The target was the Arm DNA-binding domain-containing protein of Prevotella dentalis.

Target sequence: MTSMQTQLFISAITCNFNLRRPKVDKPTNVYCVIYQNGKQHYFATGLKVMPEQWNKKKQIAMVSNTLTTLDNRNNNILNDKIKQLKGYYQEYIDYLCNNPDDTDKLYKFIYRDI

Starting minibinder sequence: GSVAYLDRTNIGKNSIRLRLRARGLEINYYIPKKSIQSIEDLEDHIEFYIEQVEKLRREGRITEEEYREMVRLLREELEELKAEFRAQ

Backbone model:
Amino acid sequence: MTSMQTQLFISAITCNFNLRRPKVDKPTNVYCVIYQNGKQHYFATGLKVMPEQWNKKKQIAMVSNTLTTLDNRNNNILNDKIKQLKGYYQEYIDYLCNNPDDTDKLYKFIYRDI
Amino acid sequence: GSVAYLDRTNIGKNSIRLRLRARGLEINYYIPKKSIQSIEDLEDHIEFYIEQVEKLRREGRITEEEYREMVRLLREELEELKAEFRAQ
Repeated sequence: MTSMQTQLFISAITCNFNLRRPKVDKPTNVYCVIYQNGKQHYFATGLKVMPEQWNKKKQIAMVSNTLTTLDNRNNNILNDKIKQLKGYYQEYIDYLCNNPDDTDKLYKFIYRDI
Repeated sequence: GSVAYLDRTNIGKNSIRLRLRARGLEINYYIPKKSIQSIEDLEDHIEFYIEQVEKLRREGRITEEEYREMVRLLREELEELKAEFRAQ
């Protein structure tokens, strides 16, 4: 791959956090989806959020004084996990910049020792 | 041969990967073992995966035969996962 082709390939990789069931009235699973090179990689976070407490644009759970203490605690745990996974994703992207042909390492960055 | 294949792989000691493959297509779903606290959790995970496969069919990215085989493989895997969950 040329340097331009490598830059375009890496810039096309996407990472998003979505709800399993965005319209239900009960907690729903949050998952990470990473699209790379025509392949779809779905990573379950193992954590849930009420759809009404999900910020769709920022892809994080809401934390506010209008929510219960339990909901805020659970939402903070989820947001910490999202931040952690975004960090791991960025480490993978940095790795690819230096190792552009080694595209099979994604899951090792996202699911290290879990 | 078959038009689609499913494999399950342990990822470290704390997660599994369910990989579906067909001609020109690969989907990977990674599940932490902690996210499996009940049979309902397993059903939710597999139902989610089936929904992604249905989306691929609607988008014309897999054939009807590939779709049917992928769903069959996922349902078969669900029963194996349930059996393993009940055995612990």

All structures and changes in binding described here were predicted by a computational model, and none was observed experimentally.

## Trial 1: Glu51→Lys

With Glu51→Lys in place, the target was predicted to be engaged far worse than by the starting design, which remained the incumbent. Glu51, in the binder's first helix, had formed salt bridges with target Arg20 and Arg21, whereas lysine found no lasting partner. Reversing the charge probably replaced attraction to these arginines with repulsion, and new packing elsewhere did not compensate.

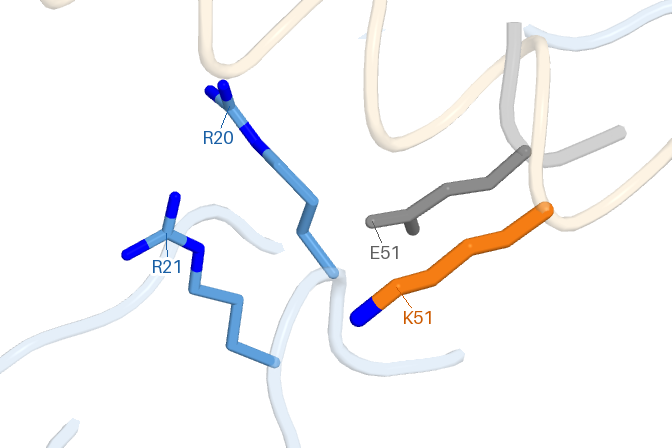
Glu51→Lys is shown with the old side chain in gray, the new one in orange, and target Arg20 and Arg21 in blue. These views use one predicted model apiece and draw its polar contacts as dashes; only those that persist from model to model count as bonds in the text.

## Trial 2: Glu47→Arg

Introducing Glu47→Arg into the binder greatly decreased its predicted affinity for the target. Glu47 lay one helical turn from position 51 and also paired with target Arg20 and Arg21. Arginine gave up those salt bridges and placed a positive charge close to Arg20, suggesting that this face of the helix needed to complement a basic patch.

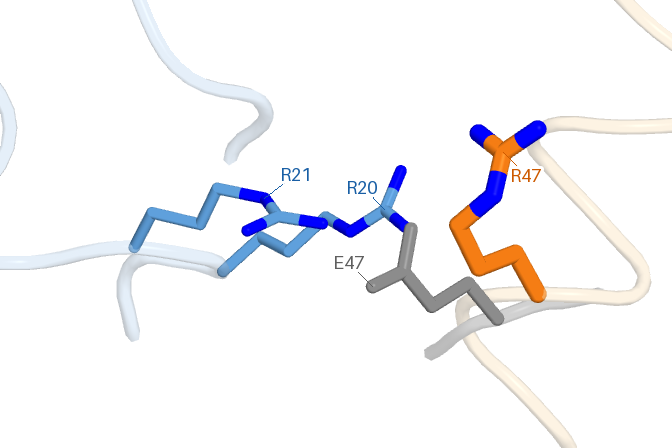
Glu47→Arg is shown with target Arg20 and Arg21.

## Trial 3: Asn28→Arg

Upon the substitution Asn28→Arg, the complex was predicted to form much less readily. Asn28, in the binder's third strand, had made backbone hydrogen bonds with target Gln40 and Tyr42, as neighboring strands do in a β-sheet, while resting against and hydrogen bonding to target His41. The variant could not be placed reliably on the target, so its contacts offered no explanation. A long, charged side chain may have been hard to accommodate where the strands met.

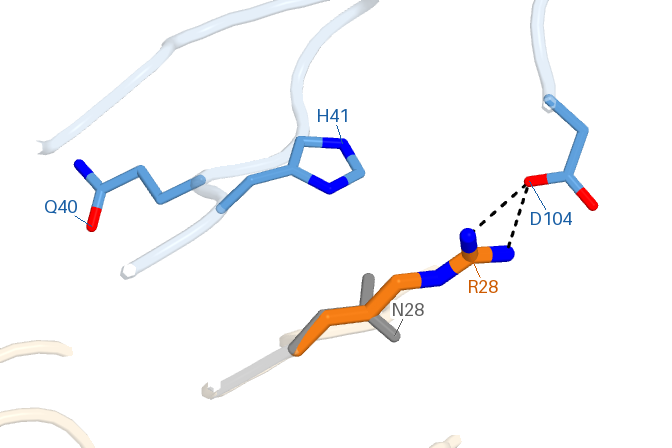
Asn28→Arg is shown with target Gln40, His41 and Asp104.

## Trial 4: Pro32→Trp

Pro32→Trp was judged a large loss for predicted binding. Proline, further along the third strand, had rested against target Ala44. Tryptophan lay against target Tyr111 and Ile114 instead, and the hydrogen bond from binder Asn28 to target His41 disappeared. The bulky indole may have disturbed the fit of the paired strands, at a cost greater than the value of its new contacts.

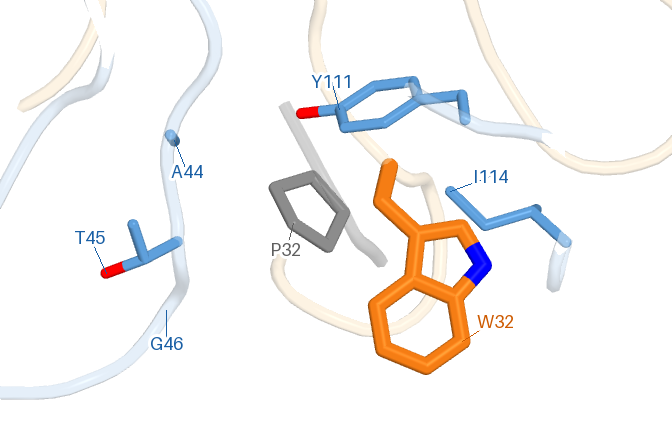
Pro32→Trp is shown with target Ala44, Thr45, Gly46, Tyr111 and Ile114.

## Trial 5: Glu51→Asp

Glu51→Asp rendered the binder far less potent in its predicted binding. Aspartate kept the salt bridge with target Arg20 but not that with Arg21. Binder Glu47 also parted from Arg21, and binder Asn28 lost its hydrogen bond to target His41. Taken with the lysine result, this implied that position 51 depended on reach as well as charge, since aspartate is one methylene group shorter than glutamate.

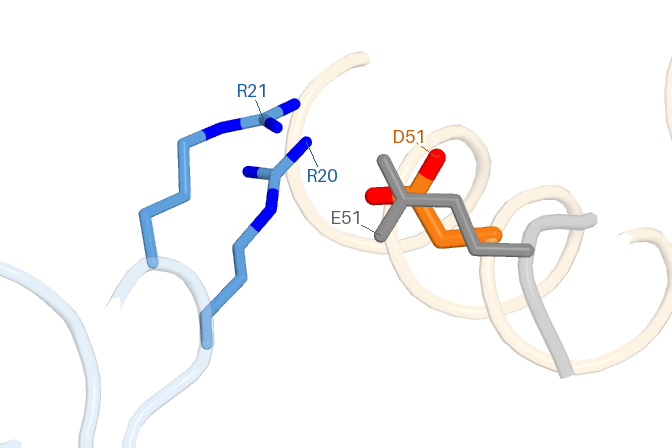
Glu51→Asp is shown with target Arg20 and Arg21.

## Trial 6: Leu25→Val

With Leu25→Val in place, the target was predicted to be engaged better than by the incumbent, and the substitution was carried forward. Neither residue at this third-strand position made persistent contact with the target. Elsewhere, binder Asp44 gained a hydrogen bond to target Asn29, while binder Asn28 lost its bond to target His41. These changes did not clearly explain the gain, although β-branched valine favors strand conformations and may have steadied the binding strand.

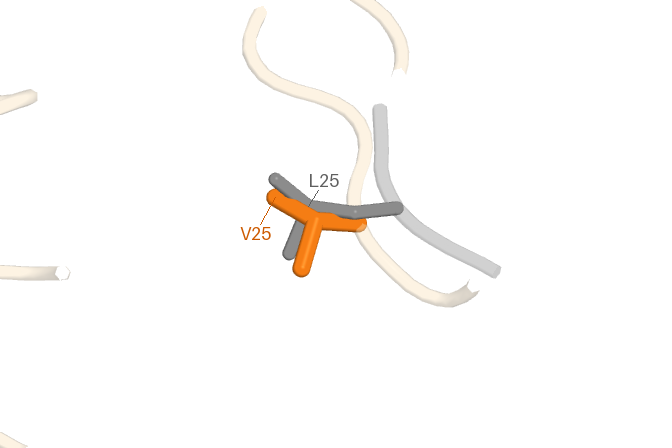
Leu25→Val is shown with no target residue near enough to be drawn.

## Trial 7: Phe48→Tyr

Introducing Phe48→Tyr increased the binder's computed affinity, and this variant became the incumbent. Tyrosine, in the first helix, retained the packing of phenylalanine against target Arg20, Tyr31 and Tyr42. Nearby, binder Asp44 gained packing against target Arg20 and a salt bridge with target Arg21, and binder His45 formed a hydrogen bond to target Tyr31, although binder Glu51 lost its bridge to Arg21. The added hydroxyl had no steady hydrogen bond of its own to the target, so the benefit may have come from a resettling of the helix.

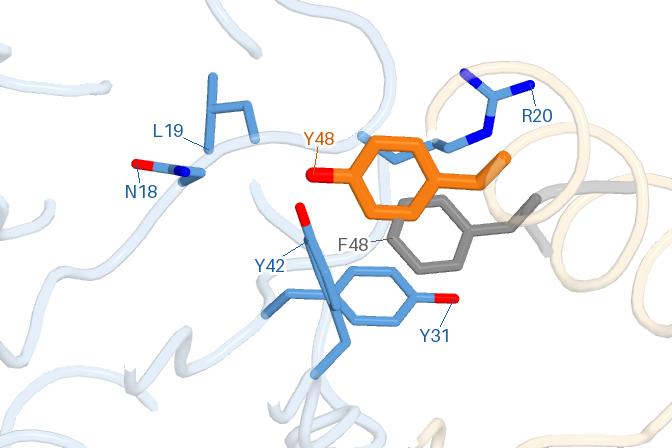
Phe48→Tyr is shown with target residues including Arg20, Tyr31 and Tyr42.

## Trial 8: Ser15→Ala

Upon the substitution Ser15→Ala, the modelled complex formed more readily, and alanine joined Val25 and Tyr48 in the incumbent. Position 15, in the binder's second strand, lay against target Tyr111 before and after, so the contacts alone did not account for the improvement. A small nonpolar group plausibly suited the aromatic ring better than a hydroxyl, which is costly to withdraw from water.

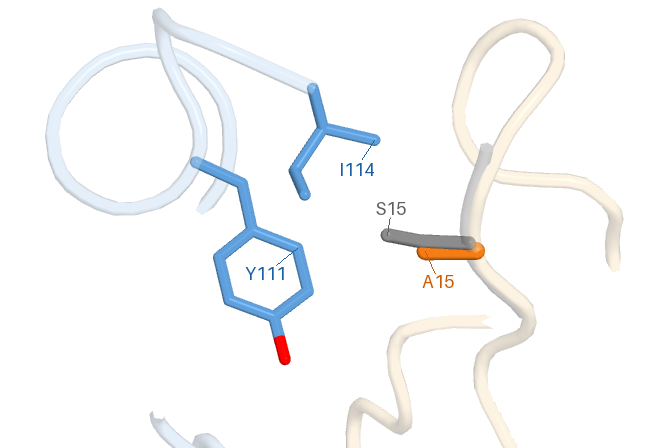
Ser15→Ala is shown with target Tyr111 and Ile114.

## Trial 9: Tyr48→Glu

Tyr48→Glu was judged roughly neutral for predicted binding, and tyrosine was retained. Glutamate still packed against target Arg20 and Tyr31, left Tyr42, and added packing against Arg21 and Asn29, with hydrogen bonds to target Thr28, Asn29 and Tyr31. Binder Asp44 meanwhile exchanged its contacts with target Arg20 for salt bridges with target Lys26 and Lys48. A rearranged polar network apparently made up for the missing aromatic ring.

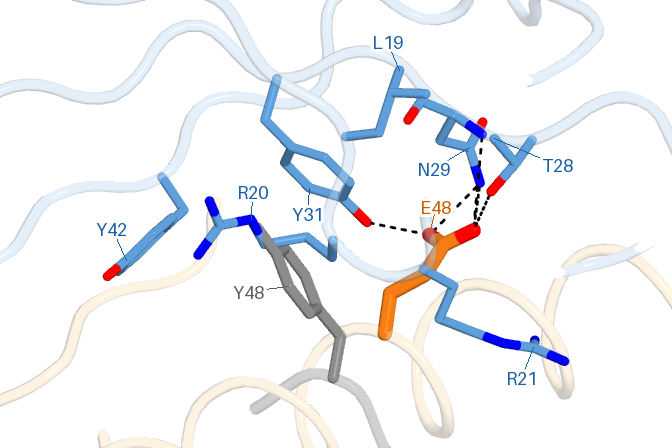
Tyr48→Glu is shown with target residues including Arg20, Arg21, Thr28, Asn29, Tyr31 and Tyr42.

## Trial 10: Gln52→Arg

Gln52→Arg rendered the binder neither clearly more nor less potent in its predicted binding, and it was not adopted. Glutamine, in the first helix, had both packed against and hydrogen bonded to target Tyr42, while arginine kept only the packing. The hydrogen bond therefore seemed dispensable, and a positive charge appeared tolerable at this point on the helix.

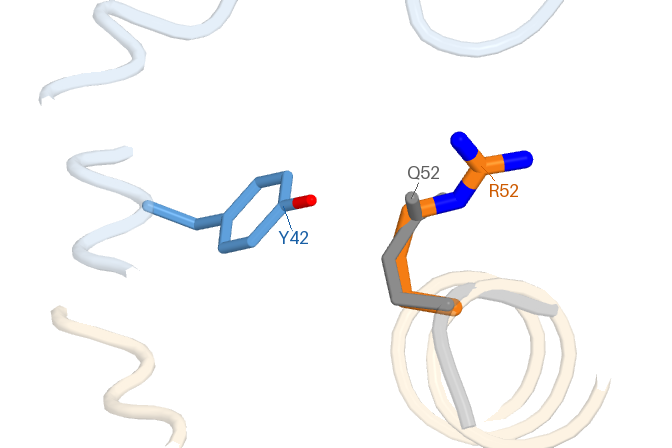
Gln52→Arg is shown with target Tyr42.

## Trial 11: Asp44→Tyr

With Asp44→Tyr in place, modelled engagement of the target was far worse than for the incumbent. At this first-helix position, tyrosine still packed against target Arg20 and hydrogen bonded to target Asn29, but the salt bridges with Arg20 and Arg21 and the backbone hydrogen bond to Arg20 were gone. Binder His45 also lost its bond to target Tyr31, which bonded to binder Tyr29 instead. Removal of a negative charge from beside the basic patch was a likely cause, perhaps compounded by the added bulk.

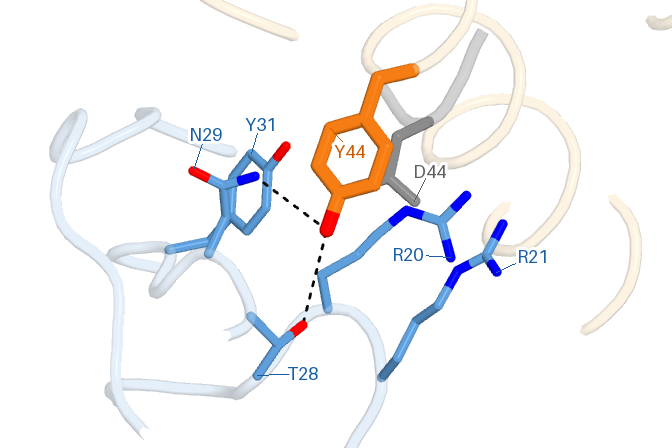
Asp44→Tyr is shown with target Arg20, Arg21, Thr28, Asn29 and Tyr31.

## Trial 12: Arg61→Gln

Introducing Arg61→Gln left predicted affinity essentially unchanged, and the incumbent stood. Arg61, in a binder loop, had only grazed target Tyr35, Gly38 and Gln40, and glutamine made no sustained contact. Such peripheral contacts apparently contributed little.

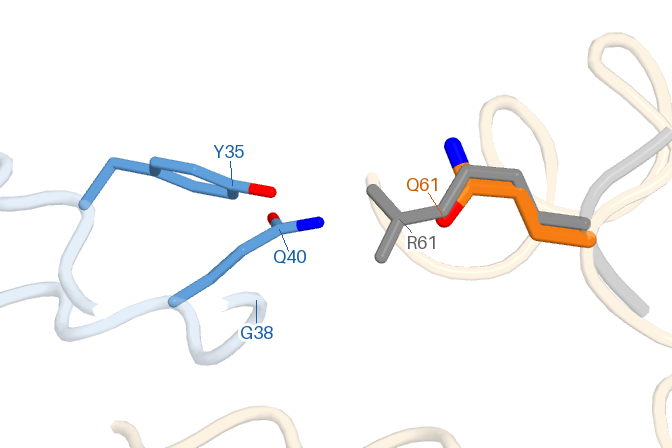
Arg61→Gln is shown with target Tyr35, Gly38 and Gln40.

## Trial 13: Glu26→Arg

Upon the substitution Glu26→Arg, the complex was expected to form far less readily. This third-strand position kept its backbone pairing with target Gln40 and its packing against target Lys39, but the salt bridge with Lys39 became a close approach of like charges. Further along the strand, binder Asn28 lost a hydrogen bond to the backbone of Gln40, and binder Tyr30 lost contact with target His41. Local repulsion may thus have loosened the neighboring side chains as well.

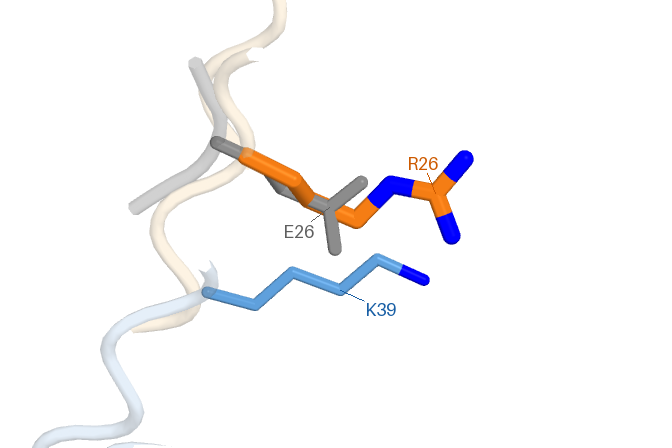
Glu26→Arg is shown with target Lys39.

## Trial 14: Tyr48→Arg

Tyr48→Arg amounted to a large loss for predicted binding. Arginine remained against target Arg20 and Tyr31 but no longer packed against target Tyr42. Because glutamate had also left Tyr42 without an evident penalty, that loss alone was an insufficient explanation. More probably, arginine removed the ring without supplying the hydrogen bonds that glutamate had made, and brought a positive charge to an already basic surface.

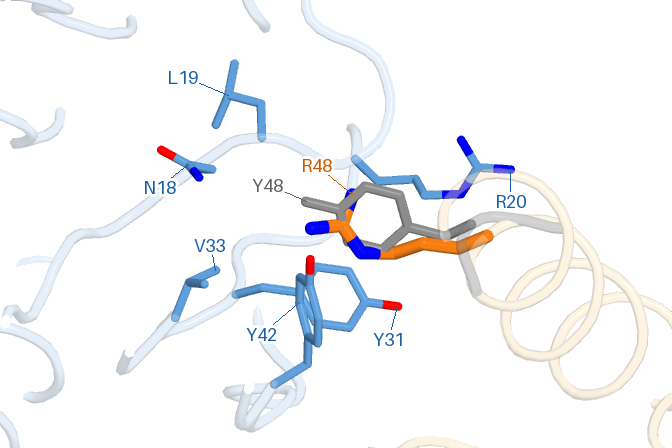
Tyr48→Arg is shown with target residues including Arg20, Tyr31, Val33 and Tyr42.

## Trial 15: Ala15→Glu

Ala15→Glu rendered the binder much less potent in its computed binding. Glutamate touched target Tyr111 as alanine had, and no change in contacts accounted for the decline. The results for alanine, serine and glutamate were together consistent with a confined site that preferred a small nonpolar group and penalized a larger, charged one.

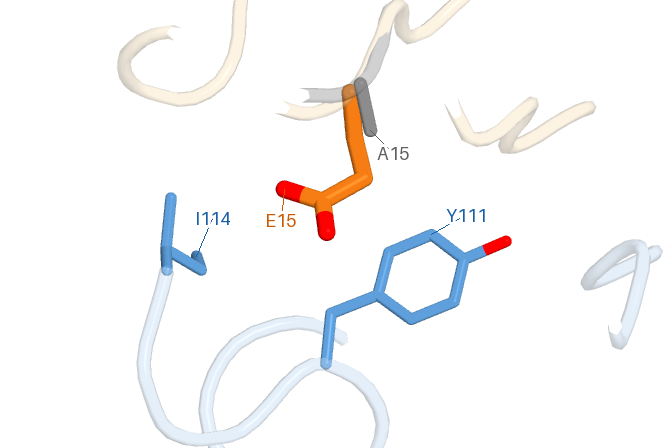
Ala15→Glu is shown with target Tyr111 and Ile114.

## Trial 16: Ile11→Trp

With Ile11→Trp in place, the target was predicted to be engaged far worse than by the incumbent. Both side chains, in the binder's first strand, lay against target Tyr107, so the larger one acquired no new partner, while binder Asn28 lost a hydrogen bond to the backbone of target Gln40. This modest change hardly explained so large an effect, though the indole may have crowded the interface.

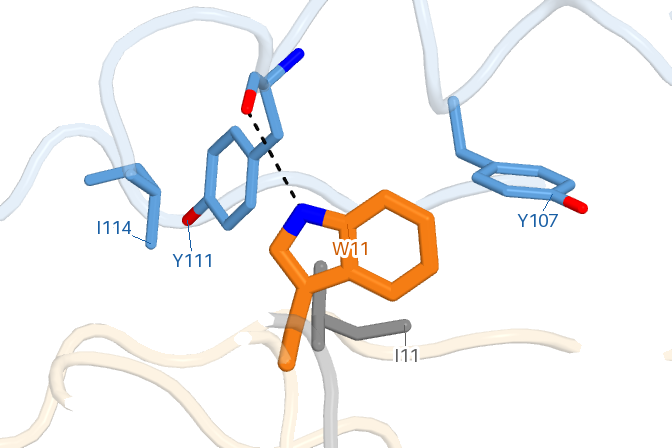
Ile11→Trp is shown with target Tyr107, Tyr111 and Ile114.

## Trial 17: Tyr30→Met

Introducing Tyr30→Met sharply decreased the binder's predicted affinity. Tyr30, in the third strand, had nestled among target His41, Phe43, Tyr107 and Tyr111 and hydrogen bonded to His41. Methionine preserved the backbone hydrogen bonds to target Tyr42, Ala44 and Tyr111, but packed only against Phe43 and Tyr111. A flexible hydrophobic chain seemed unable to replace a flat, hydroxyl-bearing ring within this aromatic cluster.

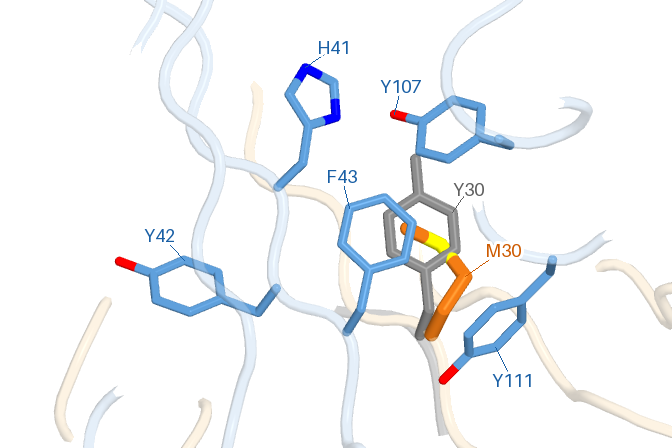
Tyr30→Met is shown with target His41, Tyr42, Phe43, Tyr107 and Tyr111.

## Trial 18: Tyr48→Phe

Upon the reversion Tyr48→Phe, the modelled complex formed less readily. The ring still packed against target Arg20, Tyr31 and Tyr42, and binder Glu51 recovered its salt bridge with target Arg21. However, binder Asp44 lost its packing against Arg20 and its hydrogen bond to target Asn29, and binder His45 no longer bonded to Tyr31. This largely mirrored trial 7, supporting the inference that tyrosine helped through the contacts of its neighbors.

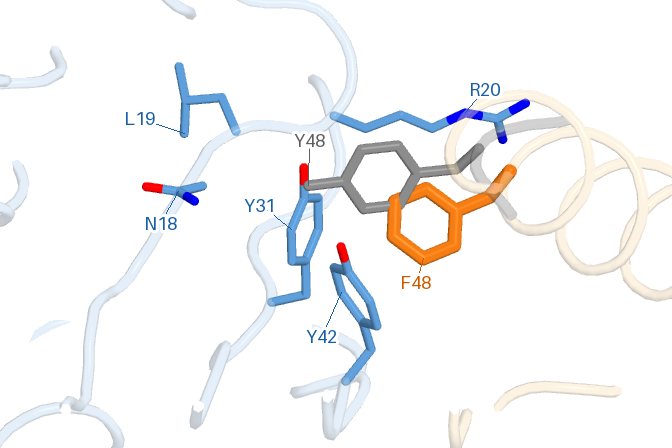
Tyr48→Phe is shown with target residues including Arg20, Tyr31 and Tyr42.

## Trial 19: Tyr30→Asn

Tyr30→Asn was judged a large loss for predicted binding. Asparagine maintained the strand pairing and added a hydrogen bond to the backbone of target Tyr42, but, like methionine, it lost contact with target His41 and Tyr107. Binder Ile11 also shifted from target Tyr107 to Tyr111. Since both a polar and a nonpolar replacement had fared badly, the site probably required the size and shape of tyrosine, although the contributions of ring and hydroxyl were not separated.

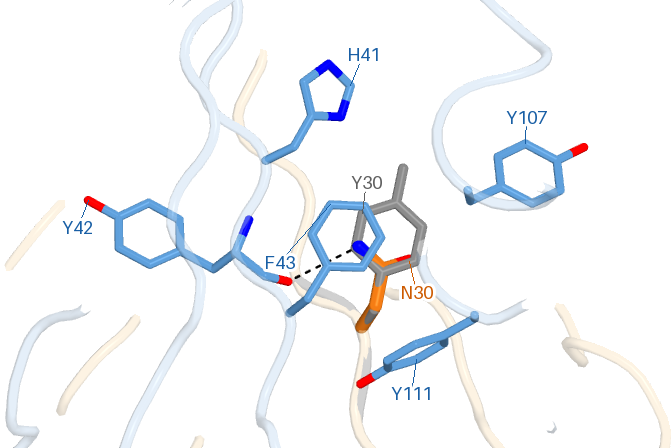
Tyr30→Asn is shown with target His41, Tyr42, Phe43, Tyr107 and Tyr111.

## The final design and the target's preferences

The best design overall was the incumbent established in trial 8, Ser15→Ala + Leu25→Val + Phe48→Tyr. It was predicted to bind far better than the starting design, and its interface was modelled with confidence.

Final sequence: GSVAYLDRTNIGKNAIRLRLRARGVEINYYIPKKSIQSIEDLEDHIEYYIEQVEKLRREGRITEEEYREMVRLLREELEELKAEFRAQ

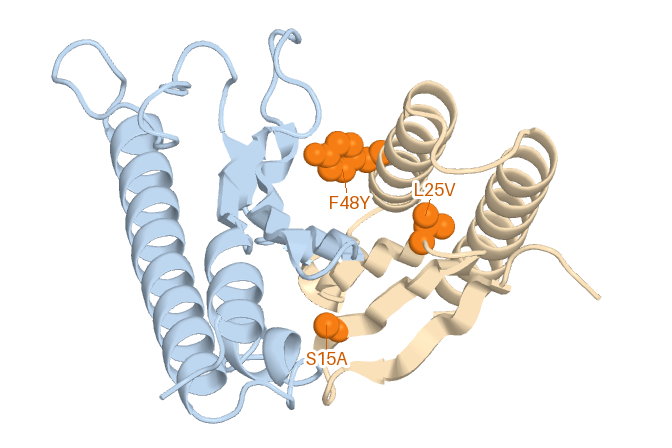
The whole final complex is shown with the target in pale blue, the binder in pale orange, and the side chains that differ from the start as orange spheres.

The predictions favored a binder whose third strand paired with the target backbone at Gln40, Tyr42 and Ala44. Along that strand, they favored glutamate at binder position 26 opposite target Lys39, asparagine at 28, tyrosine at 30 within the target's aromatic cluster, and compact proline at 32, with valine at 25 apparently helping indirectly. Beside target Tyr107 and Tyr111, the preferred binder residues were nonpolar and of modest size, namely isoleucine at 11 and alanine at 15.

On the binder's first helix, the predictions favored acidic residues facing target Arg20 and Arg21, with aspartate at 44 and glutamate at 47 and 51. Position 48 was best served by tyrosine, or about equally by glutamate, while positions 52 and 61 tolerated the substitutions tried. The predictions argued against positive charge at binder positions 26, 28, 47, 48 and 51, bulky aromatic residues at 11, 32 and 44, glutamate at 15, a shortened acid at 51, and removal of the tyrosine at 30.